User: A phenylalanine in a loop is the landmark of this site on the target, a predicted glyoxalase/bleomycin resistance protein/dioxygenase from Acholeplasmataceae. The binder is a nanobody, numbered sequentially along its chain.

Target: MFKRIDTAFVYVSNMEASVNWYKEILGLKVALDYPGYVSFKLGETYLTLIQNKDQINQKFSTFNFFVDDAFATHQYLTEKFVEVTEIKSDGVDHFAFFDLDGNRLEICSFK

Starting binder: QVQLQESGGGLVQAGGSLRLSCAASGRTFSTYDMGWFRQAPGKEREFVAAIKLDGSFTYDADSVKGRFAISRDNAKNTVYLQMNSLKPEDTAVYYCAAAAKGRSITTSSFVNYWGQGTQVTVSS

Folding the sequences together gives this model.
């Protein structure tokens, strides 16, 4: 019946600026491009930006990214002057970072 | 609006030193990450160095690491680039840059404000 989570949504205030940020900083590739709705492909899933500044969430994430190495990713984002939290290792390695609108995005890494 | 004005460029012998300054006016200087870029003739503008709005972190391009040092004085609304052990390949127009927090000052497309540039020429 249910197969997978197909997409995660992030709400942004300026689509052009945010699409450029997700492409340049996170290295994501656009898969779908409609007015107010842009999706990036991530393996079998998508990350979708929705233009709606009233829905921007700066407090918590509803999903996380998996990466091969949270420490290397943390260093990369720090060197790009992206705001990051301290890495925590409490079963998995994880931290948060923030996009142009201050949306909280989370990273995890495990073996 | 923020206005940025570079100074301190000029002609220098290889192995010499220069200190660039960038004076900022307008909006609160302390709310911006600051950086330096450079552009040699016929080349794209490239990142040189950056410093966080509170001065807590600096990052230098590999080509200048160990030779250049960025600093800032928020009380004077000024950012500096100390350039030591200069090489002919450092010859370029140097641009001061400012970016709002979270915009990644290290990437030119995310810079909010640019200075007019100052010429640095390093003779062999």
């Amino acid at each position: 019946m249910f197969k997978r989570i197909d997409t995660a949504f992030v709400y942004v205030s300026n689509m052009e600026a945010s699409v450029n940020w997700y492409k340049e900083i996170l290295g994501l590739k656009v898969a779908l491009d409609y007015p107010g709705y842009v999706s990036f492909k991530l393996g079998e899933t998508y990350l979708t930006l929705i233009q709606n500044k009233d829905q921007i969430n700066q407090k918590f994430s509803t999903f996380n990214f998996f990466v091969d190495d949270a420490f290397a990713t943390h260093q990369y984002l720090t060197e790009k002057f992206v705001e990051v939290t301290e890495i925590k290792s409490d079963g998995v390695d994880h931290f948060a970072f923030f996009d142009l609108d201050g949306n909280r995005l989370e990273i995890c890494s495990f073996k | 609006q923020v206005q940025l004005q570079e100074s301190g460029g000029g002609l220098v012998q290889a192995g010499g030193s220069l200190r660039l300054s960038c004076a900022a006016s307008g909006r609160t200087f302390s709310t911006y990450d600051m950086g330096w870029f450079r552009q040699a003739p016929g080349k794209e503008r490239e990142f040189v160095a950056a410093i966080k709005l509170d001065g807590s972190f600096t990052y230098d391009a590999d080509s200048v690491k160990g030779r250049f040092a960025i600093s800032r004085d928020n009380a004077k609304n000024t950012v500096y680039l100390q350039m030591n052990s200069l090489k002919p390949e450092d010859t370029a127009v140097y641009y001061c840059a400012a970016a709002a927090k979270g915009r990644s000052i290290t990437t030119s497309s995310f810079v909010n404000y640019w200075g007019q540039g100052t010429q640095v020429t390093v003779s062999s």

How does it sit?

Reply: Every structure and outcome here is computed, and none is measured. That phenylalanine, the target's F81, is surrounded by binder residues D33, A50, K52, F57, Y59, I105 and T106. CDR3 also reaches the target's W21, E24, I25, K80 and E83. Each trial is compared with the template, the best design so far.

User: The first trial makes G102N, R103A and T107V in CDR3. G102 only grazes the target's W21, F81 and L100, R103 its L100, and T107 its I25 and K80. Would this variant hurt the binder's grip?

Reply: No, it is predicted to improve it, and becomes the template. N102 hydrogen-bonds through its backbone to the target's W21, bonds to the backbone of E83 and rests against F98. V107 meets E24, while A103 makes little contact. Asparagine's amide plausibly adds an anchor, though the three changes share the credit.

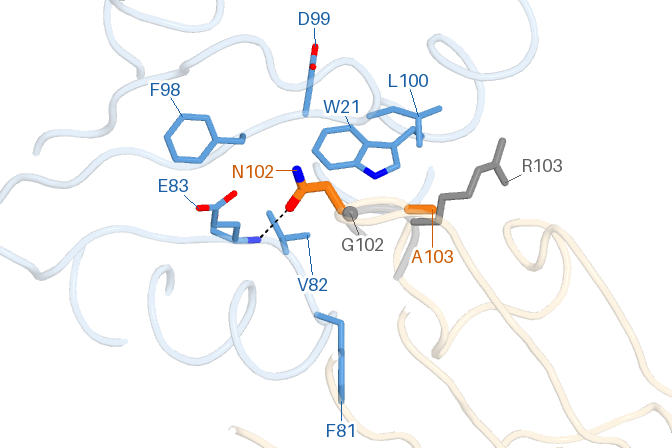
G102N and R103A near the target's W21, E83, F98 and L100, with old side chains gray, new ones orange and target residues blue. Here and below, any dashes link polar atoms that lie close in one sampled model; the text follows the consensus of the predictions, so the two can differ.

User: Would Y59H strengthen the grip? This CDR2 tyrosine lies against the target's E79 and F81.

Reply: No, predicted binding stays roughly where it is, and the template stands. Histidine touches the same residues, so a smaller ring seems sufficient.

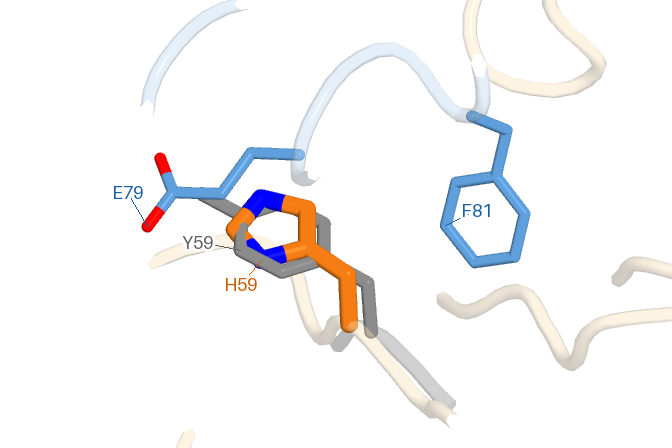
Y59H beside the target's E79 and F81.

User: In CDR2, A50 touches the target's F81, and Y59 its E79 and F81. Real talk, is A50G with Y59M bad news for binding?

Reply: No, good news: predicted binding rises, and both changes enter the template. M59 keeps tyrosine's partners, while G50 hardly reaches F81 and the binder's D33 loosens from it too. The contacts don't explain the gain, and neither change is isolated.

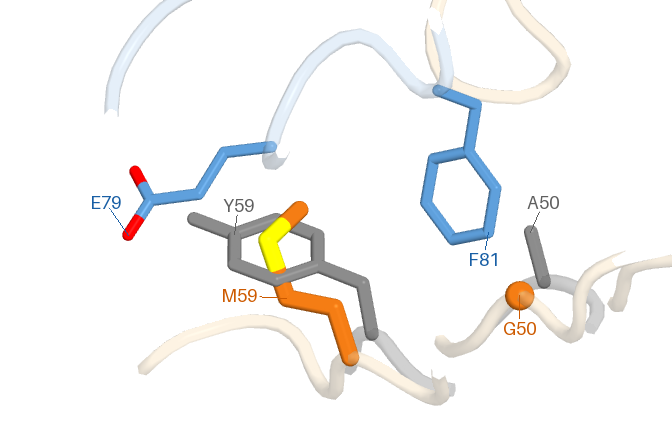
Y59M and A50G with the target's E79 and F81.

User: Take G50Y, S104E and T106Y. G50 skims the target's F81, S104 hydrogen-bonds to its K80 backbone, and T106 leans on F81. Is this predicted to be the better binder?

Reply: No, far worse, with no reliable placement on the target. Two tyrosines may overfill the space around F81, and glutamate may spoil serine's bond, but their effects can't be separated.

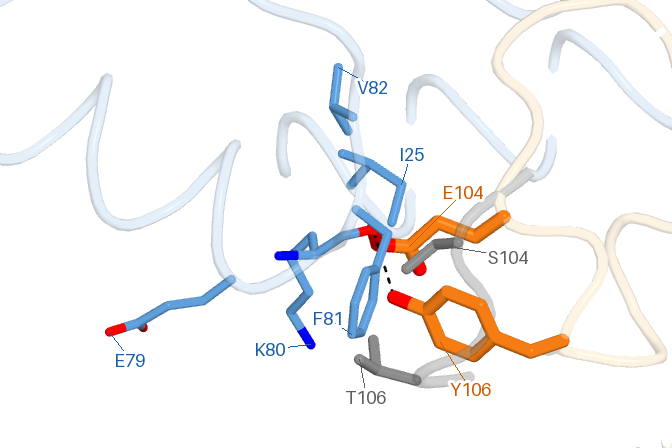
S104E and T106Y near the target's K80 and F81.

User: Would N102G with T106F hurt the grip? N102 engages the target's W21, E83 and F98, and T106 its F81.

Reply: Yes, the model weakens binding sharply and finds no convincing arrangement. Glycine gives up the amide, and phenylalanine may be too large for threonine's place. Either could contribute.

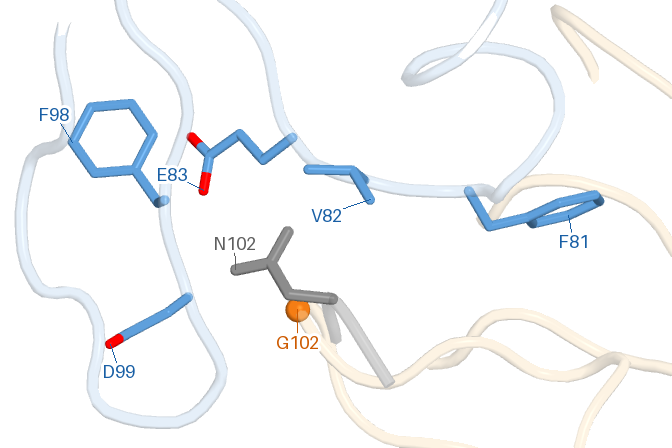
N102G near the target's E83 and F98.

User: K101 in CDR3 forms a salt bridge with the target's E83. Would K101H strengthen the grip?

Reply: No, the predicted grip is much weaker. Histidine still touches E83 and hydrogen-bonds to it, but it is shorter and mostly uncharged. Since this change stands alone, it suggests that the charge pairing matters.

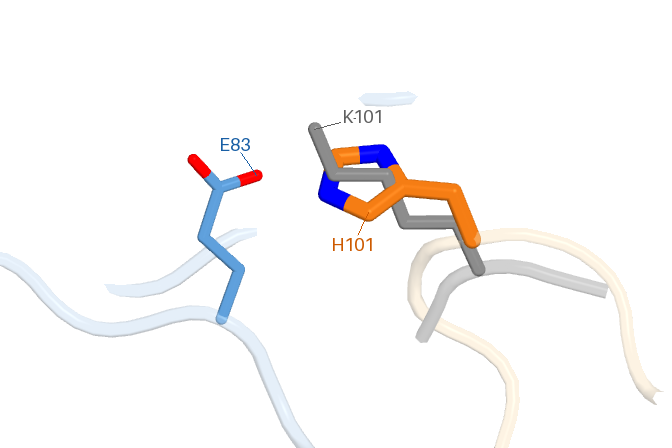
K101H facing the target's E83.

User: Now L53K, M59Y and N102G. L53 in CDR2 has no lasting target contact, M59 touches the target's E79 and F81, and N102 its W21, E83 and F98. Is that bad news?

Reply: Yes, predicted binding suffers. K53 stays uninvolved and Y59 keeps methionine's partners. G102 retains the backbone bond to W21 but loses E83 and F98, and the binder's V107 leaves the target's E24. The missing amide is a likely cause, though not an isolated one.

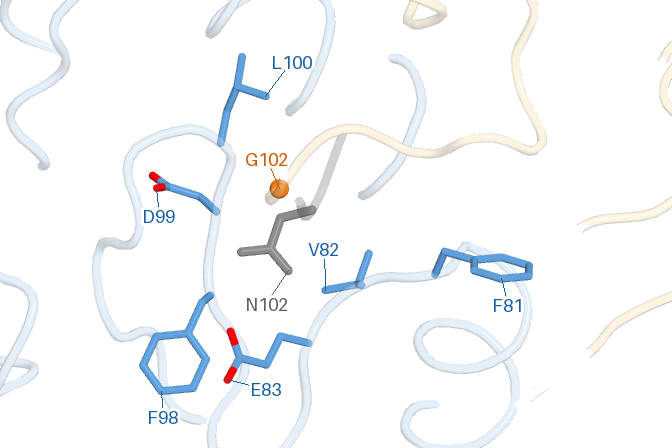
N102G with the target's E83, F98 and L100.

User: D33 in CDR1 just brushes the target's F81, and N102 holds its W21, E83 and F98. Is D33Y with N102G predicted to be better?

Reply: No, far worse, and the binder's position becomes uncertain. The previous trial still docks with G102, so suspicion falls on the tyrosine, which may crowd F81.

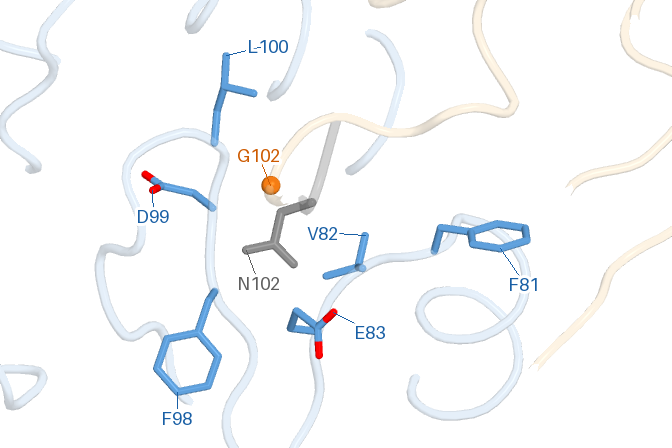
N102G amid the target's F81, E83 and F98.

User: Would F57D with V107T hurt the grip? F57 in CDR2 covers the target's T78, E79 and F81, and V107 meets its E24.

Reply: Yes, a large loss is predicted, without a trustworthy binding mode. The starting design docks with T107, making aspartate the likelier cause: it removes a ring and puts negative charge near E79.

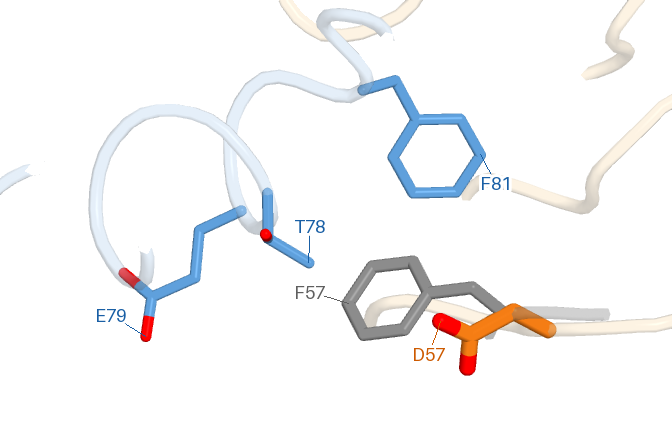
F57D beside the target's T78, E79 and F81.

User: Would D33T, N102D and F110W strengthen the grip? D33 skims the target's F81, N102 engages its W21, E83 and F98, and F110 in CDR3 lies along its helical N20, W21, E24 and I25.

Reply: No, the modelled grip weakens greatly and no clear complex emerges. Aspartate might be repelled by E83, and tryptophan might not fit against the helix. Threonine's part is unknown.

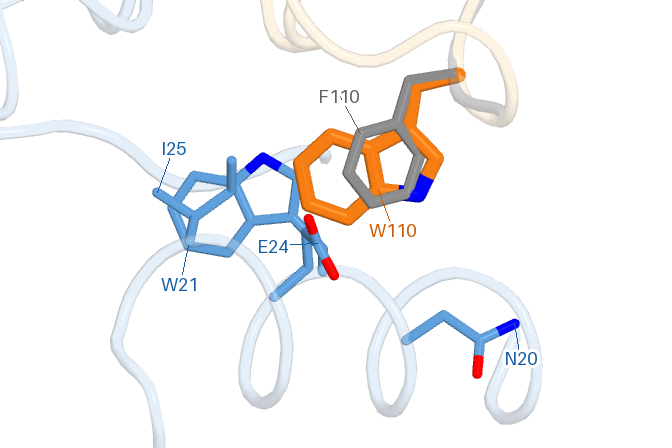
F110W, laid onto the earlier design's pose, with the target's N20, W21, E24 and I25.

User: G50 lightly touches the target's F81, and T106 presses against it. Real talk, is G50D with T106I bad news?

Reply: Yes, predicted binding suffers badly, and the docking is unreliable. Aspartate could bury a charge beside the ring, while isoleucine adds bulk and removes a hydroxyl. Neither is tested alone.

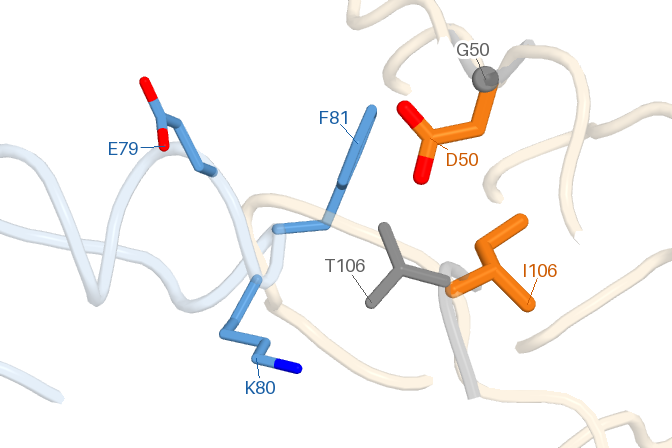
T106I and G50D, laid onto the earlier design's pose, around the target's K80 and F81.

User: M59 lies against the target's E79 and F81. Is M59H predicted to be the better binder?

Reply: No, predicted comparable, so methionine stays. Histidine keeps the same contacts. As it also matches tyrosine in the second trial, the third trial's gain may owe something to G50, although that is indirect evidence.

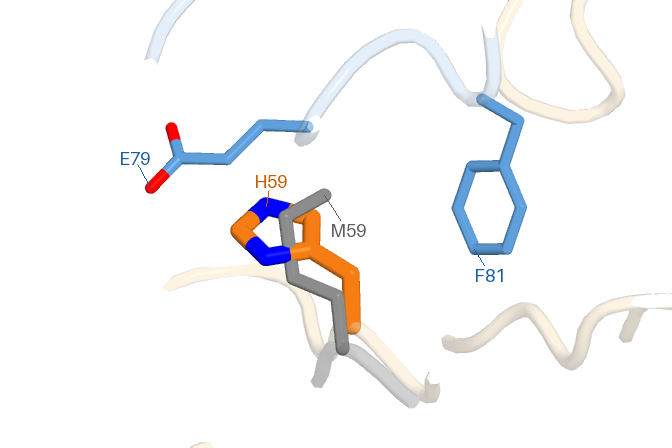
M59H next to the target's E79 and F81.

User: Would S104R hurt the grip? S104 hydrogen-bonds to the backbone of the target's K80.

Reply: Yes, it is expected to weaken binding severely, leaving no dependable pose. A short hydroxyl side chain suits a close approach to backbone, and arginine is probably too long. The failed variant carrying glutamate here fits that reading.

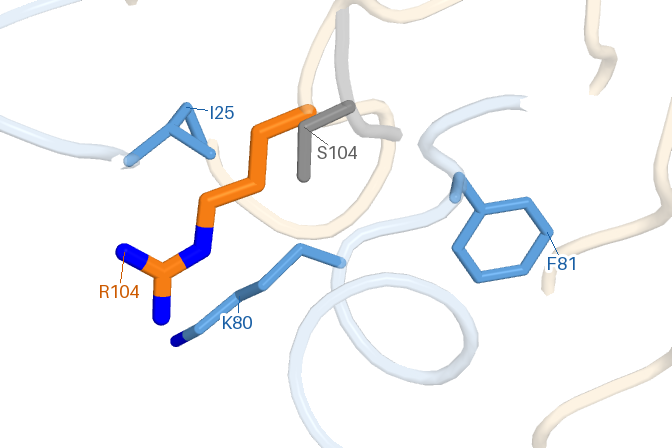
S104R near the target's I25, K80 and F81.

User: Would F57E strengthen the grip? F57 rests on the target's T78, E79 and F81.

Reply: No, predicted binding falls steeply, and the model cannot place the binder with confidence. This single change echoes the aspartate variant. The patch apparently wants a nonpolar face, and an acid beside E79 suits it poorly.

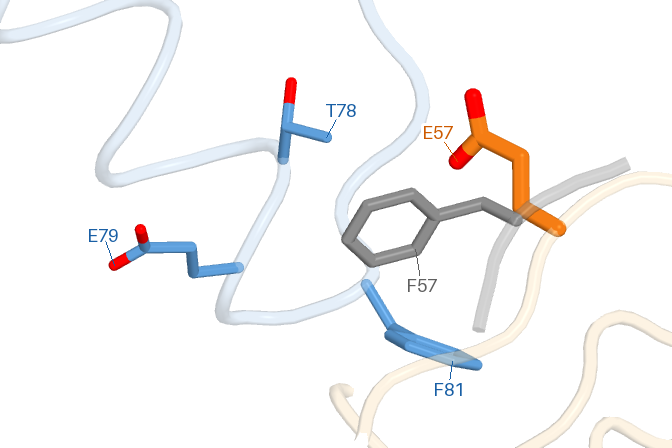
F57E with the target's T78, E79 and F81.

User: Consider G50L, F57W and F110W. G50 grazes the target's F81, F57 covers its T78, E79 and F81, and F110 its N20, W21, E24 and I25. Bad news for binding?

Reply: Yes, the prediction is far worse, with no settled complex. All three changes add bulk, so crowding is plausible, but no one position can be blamed.

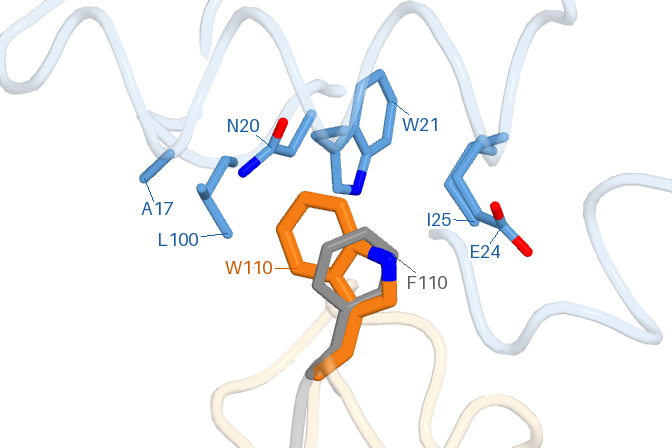
F110W, laid onto the earlier design's pose, near the target's N20, W21, E24 and I25.

User: Is F110L predicted to be the better binder? F110 contacts the target's N20, W21, E24 and I25.

Reply: Yes, far better, and it becomes the template. L110 keeps N20, W21 and I25 but lets go of E24. The binder's S109 gains a backbone hydrogen bond to the target's N20, and its D33 returns to F81. A smaller hydrophobic side chain probably lets the loop settle closer to the helix, consistent with both tryptophan variants faring poorly.

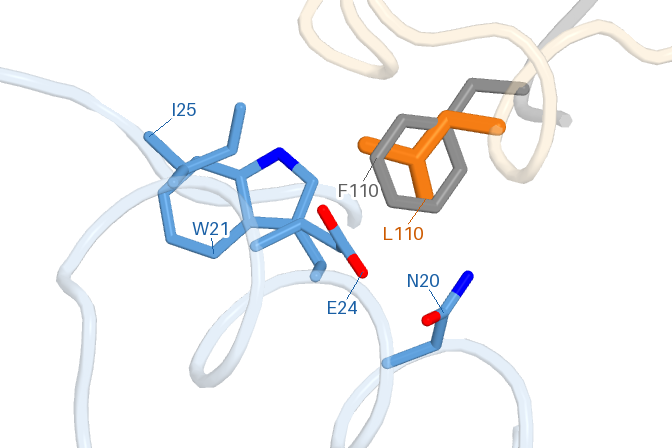
F110L against the target's N20, W21, E24 and I25.

User: Would M59I, K101L and N102L hurt the grip? M59 touches the target's E79 and F81, K101 pairs with its E83, and N102 bonds to W21 and the E83 backbone.

Reply: Yes, predicted binding drops a long way. I59 keeps its partners, L101 merely touches E83, and L102 keeps the W21 bond and meets the target's L100. The binder's L110 loses N20, while its T106 reaches K80 and its K52 picks up a salt bridge to E83. Those gains apparently can't replace the original polar links to E83, in line with K101H.

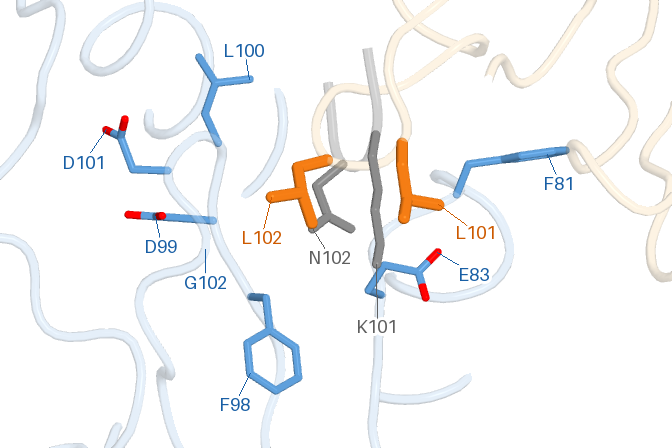
N102L and K101L near the target's E83, F98 and L100.

User: Would I51S strengthen the grip? I51 in CDR2 has only slight contact with the target's F81.

Reply: No, computed binding stays about level, and the template is unchanged. Serine is equally peripheral, and the binder's D33 slips from F81 at no evident cost.

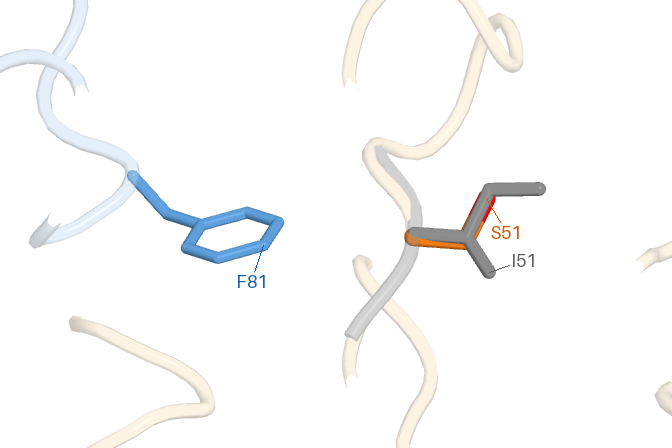
I51S near the target's F81.

User: Which design comes out best, and what does this target want?

Reply: The best is the template from the F110L trial, which also carries A50G, Y59M, G102N, R103A and T107V. It is predicted to bind far better than the start, with a confidently modelled interface.

Final binder: QVQLQESGGGLVQAGGSLRLSCAASGRTFSTYDMGWFRQAPGKEREFVAGIKLDGSFTMDADSVKGRFAISRDNAKNTVYLQMNSLKPEDTAVYYCAAAAKNASITVSSLVNYWGQGTQVTVSS

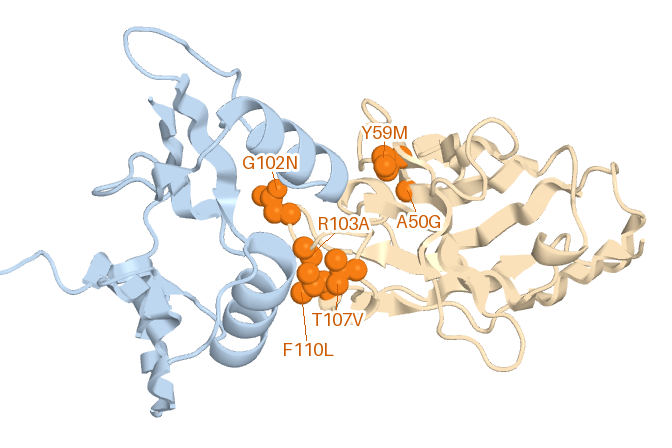
The final complex, with the target pale blue, the binder pale orange and side chains that differ from the start as orange spheres.

The predictions favor a snug enclosure for the target's F81, formed by the binder's D33, K52, F57, M59, I105 and T106. Position 57 does well with phenylalanine, while 59 accepts methionine, histidine or tyrosine. Small residues appear preferable at 33, 50 and 106, though that evidence comes from combined changes.

Beside this enclosure, the models favor precise polar partners: lysine at 101 for the charge of the target's E83, asparagine at 102 for the E83 backbone, and serine at 104 for the K80 backbone. Against the target's N20, W21 and I25, they prefer leucine at 110 to an aromatic ring, with the binder's S109 bonding to N20 and V107 touching E24.

They argue against acids at 57, long charged side chains at 104, losing the positive charge at 101, and added bulk around the target's F81 or at the binder's position 110.